# Side-chain swaps in a minibinder against an AhpD family protein

The target is the alkylhydroperoxidase AhpD family core domain-containing protein from Fodinibius sediminis.

Target sequence: MMNPLLQMVSYLKSSGLDPKLLELVNYRVSQINGCAYCLEMHYKEALANDEDALRLHSLPAFRECPFYTDKEKVVLEYAEILTKVASHEVKDSLVDRLKSFYSDSEIGDLTLAITLINSFNRINIAFLPTLGQYEAG

Starting binder sequence: QRKSLLEFALEILEEFFPDRPEEGEKFRDFIKKQKDPAKLQIAAALIVESILTSPDDSIFDFILERF

Modelled complex:
């Protein structure tokens, strides 16, 4: 049987989206969902790719921080809303703000990336992989 | 050579629901009716992820094999 999550990962590899942006999304969504394994994995992957630990640490307060560009902040807001669905809605004003920074195709790819990390979070929460062993690279 | 999310969604619908061509027709009709291209891309991404992770036969089977 095909691994459908790997199909989506493969599709996203050619998106042209900034890999650093995607790791911010992965880490922020994993913070929201409390996925311990995904936090370890994406922290280590981000640092291995020259991310600043303070930027990862500060993500829960991204709205107040000067550490992120406006282009990054709109994506972090979108990721937060699509992850906390019970308490939020995606308004036309948010889609309009995304369109000011990203093409329609990029917005689709961001949407897929956000849903994909949520799916990985669910699996790794249910599966409880051994922590402390992940090696970046 | 990258296929679009719309093409990807249509291929997934045809691959996973070969006996239900009406699902692909509904999506093609949605493409004609939806005037915002960003919303088309969002819908396509949601369809791809939903079908590929929906437990008709894929993600729940994968998880159950681990339990």
């Amino acid at each position: 049987m095909m691994n459908p999550l790997l199909q989506m990962v493969s599709y996203l590899k050619s998106s042209g989206l900034d890999p650093k942006l995607l790791e911010l999304v992965n880490y922020r969504v994993s913070q929201i969902n409390g996925c311990a394994y995904c936090l370890e994995m994406h922290y280590k992957e981000a640092l291995a790719n020259d991310e600043d630990a303070l930027r990862l640490h500060s993500l829960p307060a991204f709205r107040e921080c000067p550490f992120y560009t406006d282009k990054e902040k709109v994506v972090l807001e979108y990721a937060e809303i699509l992850t906390k669905v019970a308490s939020h809605e995606v308004k036309d004003s948010l889609v309009d703000r995304l369109k000011s920074f990203y093409s329609d195709s990029e917005i689709g790819d961001l949407t897929l990336a956000i849903t994909l990390i949520n799916s990985f979070n669910r699996i790794n929460i249910a599966f409880l992989p051994t922590l402390g062993q992940y090696e970046a690279g | 050579q990258r296929k679009s999310l719309l093409e990807f969604a249509l291929e997934i619908l045809e691959e996973f629901f070969p006996d239900r061509p009406e699902e692909g027709e509904k999506f093609r009709d949605f493409i004609k009716k939806q005037k915002d291209p960003a919303k088309l891309q969002i819908a396509a991404a949601l369809i791809v992820e939903s079908i590929l992770t929906s437990p008709d036969d894929s993600i729940f089977d994968f998880i159950l094999e681990r339990f």

All structures and effects on binding described here come from computation, and none is an experimental measurement.

## L46K

Swapping L46 for lysine, in helix 3 of the starting binder, is expected to help. The leucine rests against target T111, whereas the lysine only grazes target L82, H88 and T111. A flexible chain with a charged tip may suit this partly polar spot, although such light contacts do not establish the cause. This variant becomes the template, the design on which further swaps are made.

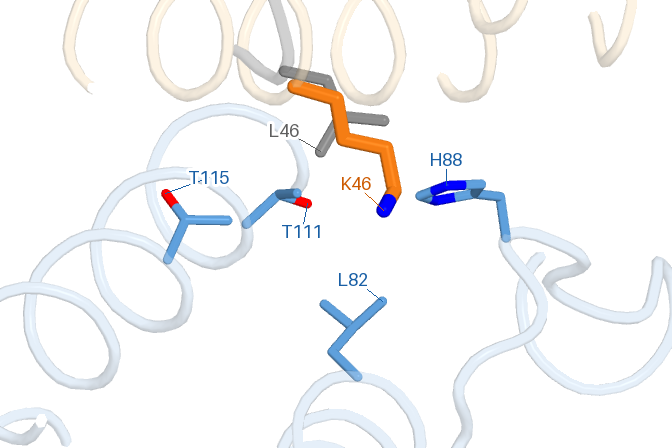
L46K with target L82, H88, T111 and T115, showing the old side chain in gray, the new one in orange and target residues in blue. Each close-up shows one of several predicted models, with close polar atoms joined by dashes; the text goes by what most predictions agree on, which may be fewer bonds.

## K39T

K39T, also in helix 3, is expected to hurt. Binder K39 forms a salt bridge with target D92, and the threonine variant cannot be placed reliably on the target. A short, neutral side chain probably cannot replace that charge pairing, and the template keeps K39.

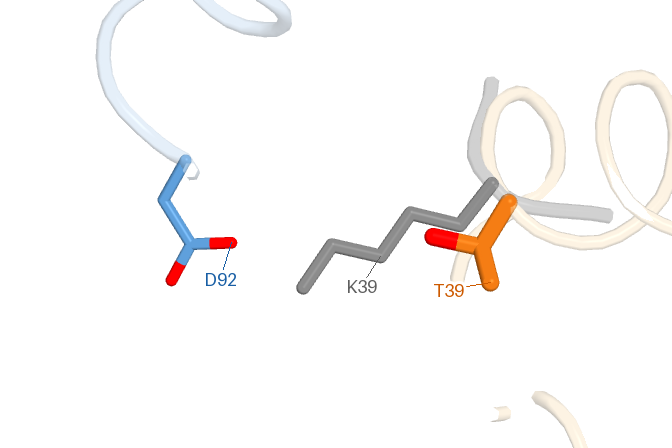
The K39T swap beside target D92.

## F8L

In helix 1, F8L is expected to help. Both side chains lie against target Y11, so this contact does not require an aromatic ring on the binder. Elsewhere, binder E49 gains contact with target L112, which suggests that the smaller leucine lets the surfaces settle together. F8L joins L46K in the template.

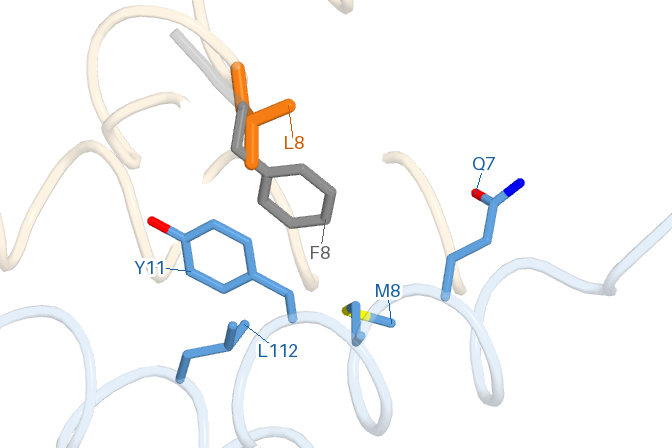
F8L with target Q7, M8, Y11 and L112.

## A45S

The A45S swap is expected to hurt badly. In helix 3, the alanine nestles against target G108, T111 and L112, while the serine variant yields no trustworthy binding arrangement. The likely cost is burying a hydroxyl in a tight, largely nonpolar site. A45 stays.

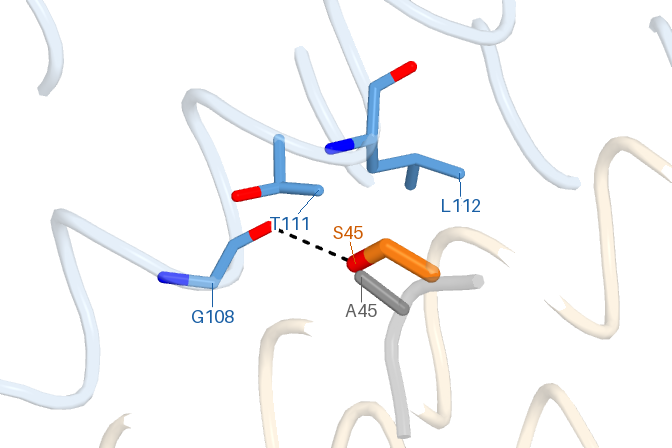
A45S with target G108, T111 and L112.

## K39H

Histidine in place of binder K39 is expected to hurt severely. The salt bridge to target D92 gives way to a hydrogen bond, and the ring touches target V95. The binder also shifts: its I12 meets target P4 and M8, and its F16 meets target M1, but its E49 loses both the contact with target L112 and the hydrogen bond to target S119. Together with K39T, this suggests that the position needs lysine's reach and positive charge, so the template is unchanged.

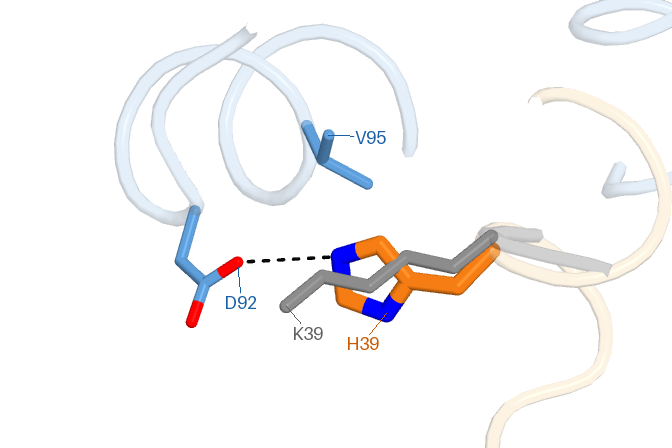
K39H alongside target D92 and V95.

## R2Y

R2Y, in the binder's N-terminal loop, is expected to hurt greatly. The arginine lies along target Y11, S14 and S15, hydrogen bonds to S14 and the Y11 backbone, and forms a salt bridge with target D109. With tyrosine, the model finds no dependable placement. A neutral ring presumably cannot reproduce arginine's combination of charge and hydrogen bond donors, and R2 is retained.

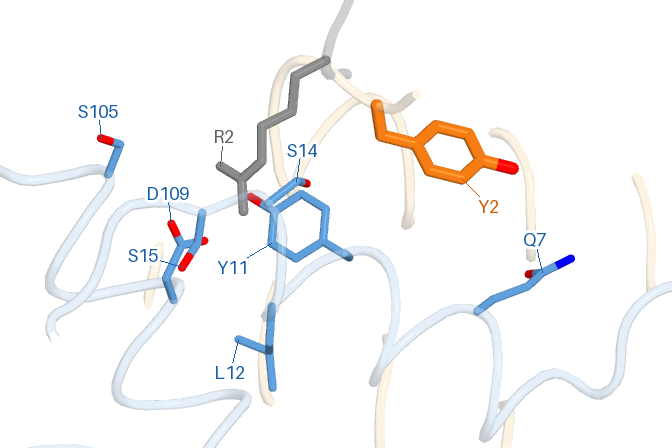
R2Y among target residues including Y11, S14, S15 and D109.

## S4I

In the same loop, S4I is expected to hurt substantially and is discarded. The serine only brushes target Y11, yet the isoleucine variant has no reliable docked position. The contacts do not explain so large an effect, though a bulky, branched residue might distort the loop that carries binder R2.

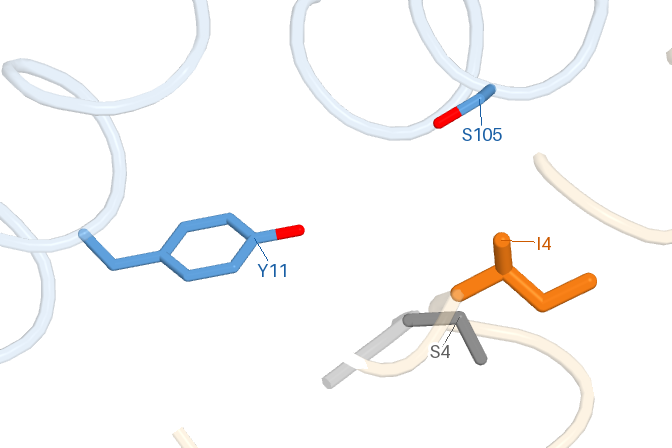
S4I near target Y11 and S105.

## A38S

Replacing A38 with serine, early in helix 3, is expected to hurt considerably. The alanine sits against target K99 and D104. Serine keeps the K99 contact, touches target I107 and hydrogen bonds to D104. The new bond apparently fails to repay the cost of fitting a larger side chain here, and the template keeps alanine.

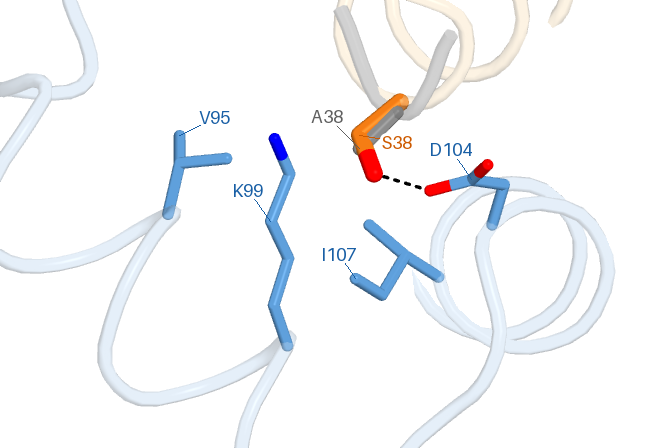
A38S with target V95, K99, D104 and I107.

## E23L

E23L, in helix 2, is expected to help. Neither residue makes lasting contact with the target, so the interface offers no direct explanation. Leucine may stabilize the binder's fold, or the removal of a negative charge may matter at a distance. The swap enters the template.

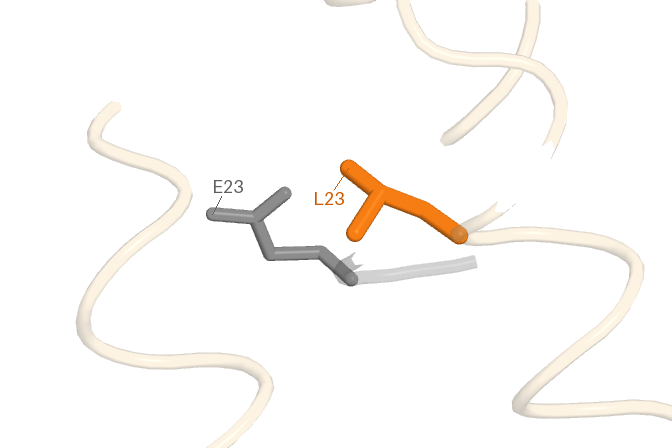
E23L, with no target residue near enough to draw.

## F62E

The helix 4 swap F62E is expected to make little difference. Neither phenylalanine nor glutamate engages the target consistently, which may be why such a sharp change in chemistry is tolerated. F62 remains in the template.

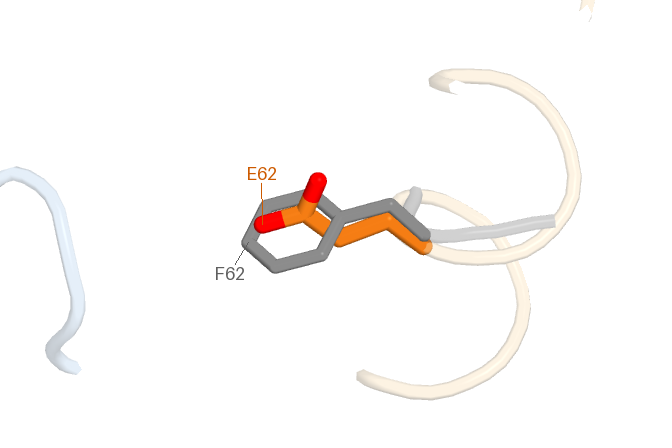
F62E, with no target residue within drawing range.

## Q41N

Shortening Q41 to asparagine in helix 3 is expected neither to help nor to hurt. Glutamine contacts target D104 and S105, while asparagine reaches only D104. Binder A38 picks up a contact with target I107, perhaps offsetting the loss. The swap is not carried forward.

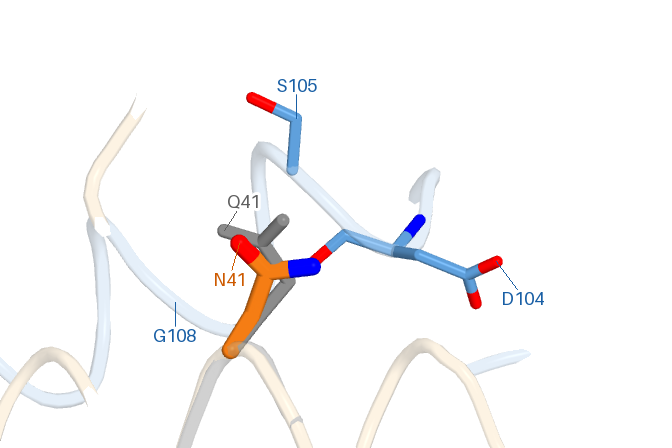
Q41N beside target D104, S105 and G108.

## T53V

T53V, late in helix 3, leaves predicted binding about the same. Threonine and the similarly shaped valine both skim target M1, L5, M8 and S119, so the hydroxyl seems to matter little. The template retains T53.

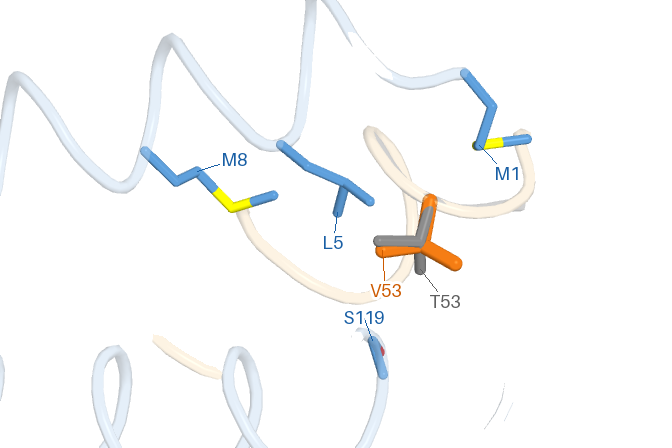
T53V with target M1, L5, M8 and S119.

## D36G

In the loop before helix 3, D36G is expected to hurt markedly. The aspartate forms a salt bridge with target K99, although it also lies near the negative charge of target D104. Glycine makes no persistent contact, and binder K46 loses its packing against target T111. The salt bridge probably outweighs the repulsion, and glycine may also loosen the start of the helix. D36 is kept.

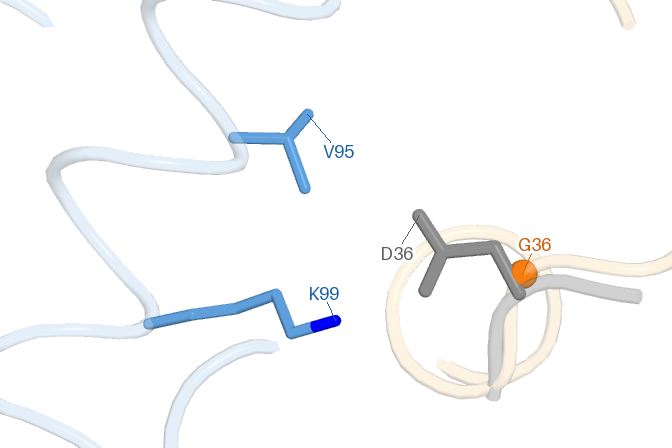
D36G near target V95 and K99.

## A38L

Leucine at binder position 38 is expected to hurt badly. The template's alanine rests on target K99, whereas the A38L variant gives no convincing model of the complex. Since both polar serine and nonpolar leucine fare poorly, size is a likelier problem than polarity. The swap is dropped.

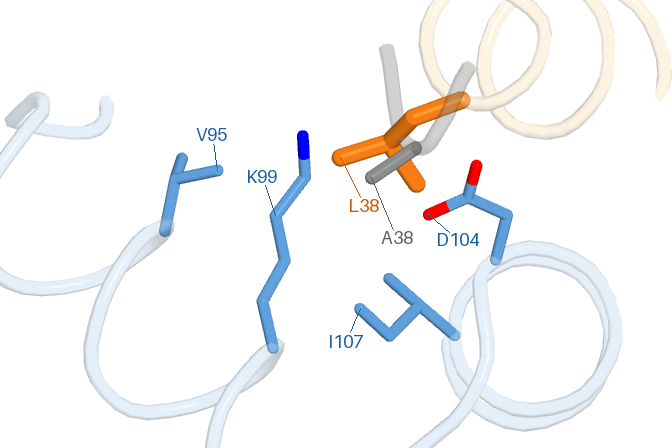
A38L with target V95, K99, D104 and I107.

## P55G

P55G, in the loop after helix 3, is expected to help. Neither proline nor glycine holds a contact with the target, so any benefit is probably indirect. Releasing proline's backbone constraint may let the neighboring helices sit more favorably. The template takes up G55.

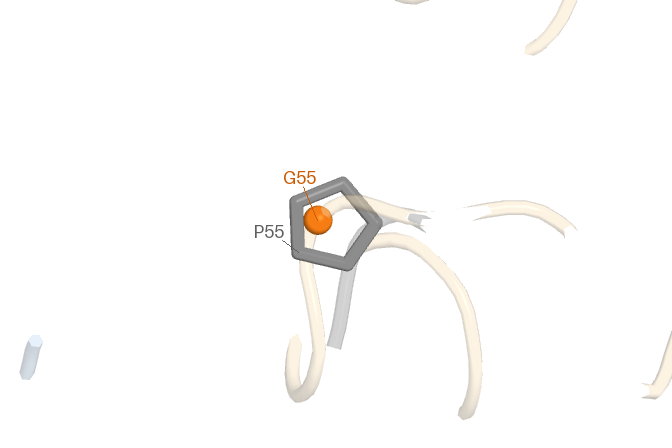
P55G, with no target residue close enough to show.

## L52Y

Little change in binding is expected from L52Y in helix 3. Tyrosine preserves leucine's packing against target P4 and M8 and adds a hydrogen bond to target Q7. That bond may merely replace bonds to water, giving no net gain. L52 stays.

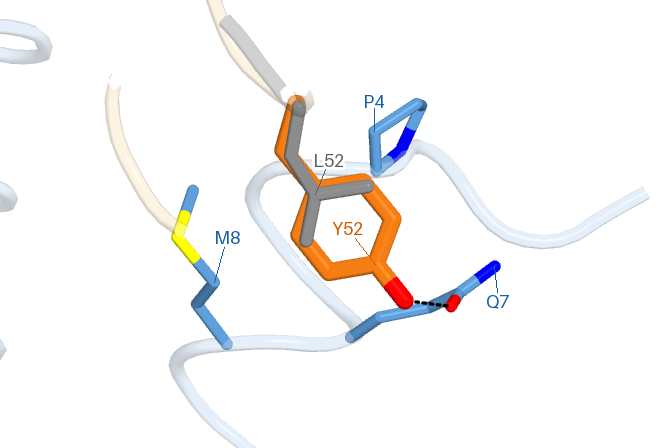
L52Y beside target P4, Q7 and M8.

## A38V

The A38V swap is expected to hurt severely and is not adopted. Valine contacts target D104 and I107 in place of alanine's partner, target K99. Binder V48 gains contact with target M8, and binder D36 is no longer close to target D104. However, binder K39 loses its salt bridge to target D92, and binder A45 parts from target G108. In keeping with the serine and leucine variants, extra bulk here appears to disturb the seating of helix 3.

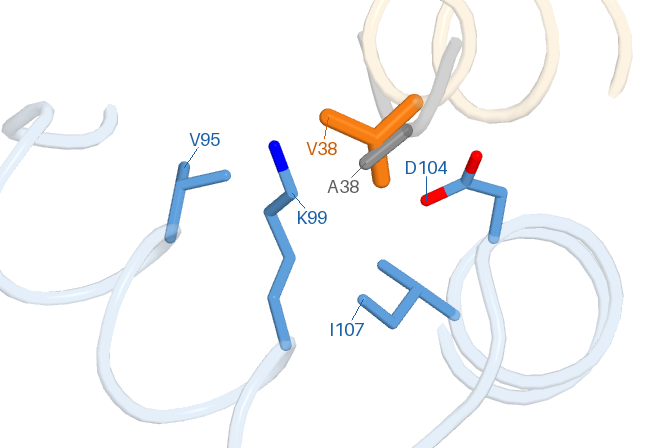
A38V with target V95, K99, D104 and I107.

## L46K+F8L+E23L+P55G

The best design carries L46K+F8L+E23L+P55G. It is predicted to bind far better than the starting binder, and its interface is modelled with confidence. In this model, binder K46 lies against target T111 and hydrogen bonds to the backbone of target H88, while binder R66 forms a salt bridge with target E89.

Final sequence: QRKSLLELALEILEEFFPDRPELGEKFRDFIKKQKDPAKLQIAAAKIVESILTSGDDSIFDFILERF

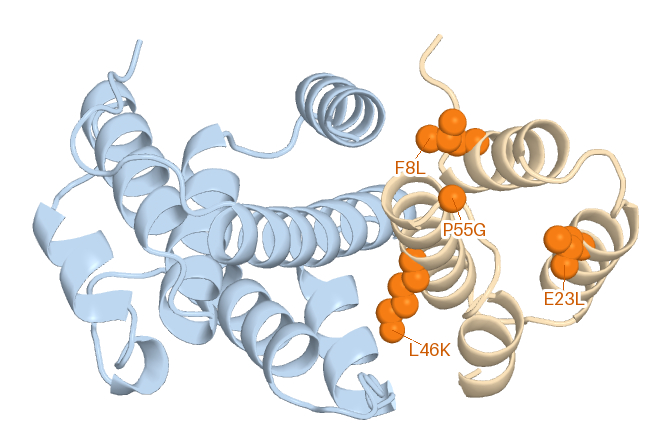
The final complex, with the target in pale blue, the binder in pale orange and side chains that differ from the start as orange spheres.

## What the predictions favor

The predictions favor a closely seated helix 3, with alanine at binder position 38 against target K99 and at position 45 against target G108, T111 and L112. Around these small residues, they favor charged ones: binder D36 for target K99, binder K39 for target D92, and lysine over leucine at binder position 46. Binder I42 and E49 also line the interface, although no swap tests them.

At the binder's N-terminus, the preferred residues are arginine at position 2 for target Y11, S14 and D109, serine over isoleucine at position 4, and leucine over phenylalanine at position 8. Away from the interface, binder L23 and G55 are expected to help for reasons the contacts do not reveal. Binder positions 41, 52, 53 and 62 tolerate the swaps tried.

The changes to avoid are added bulk at binder position 38, a hydroxyl at 45, a bulky branched residue at 4, and loss of the charges at 2, 36 and 39. An extra hydrogen bond does not by itself mean better predicted binding.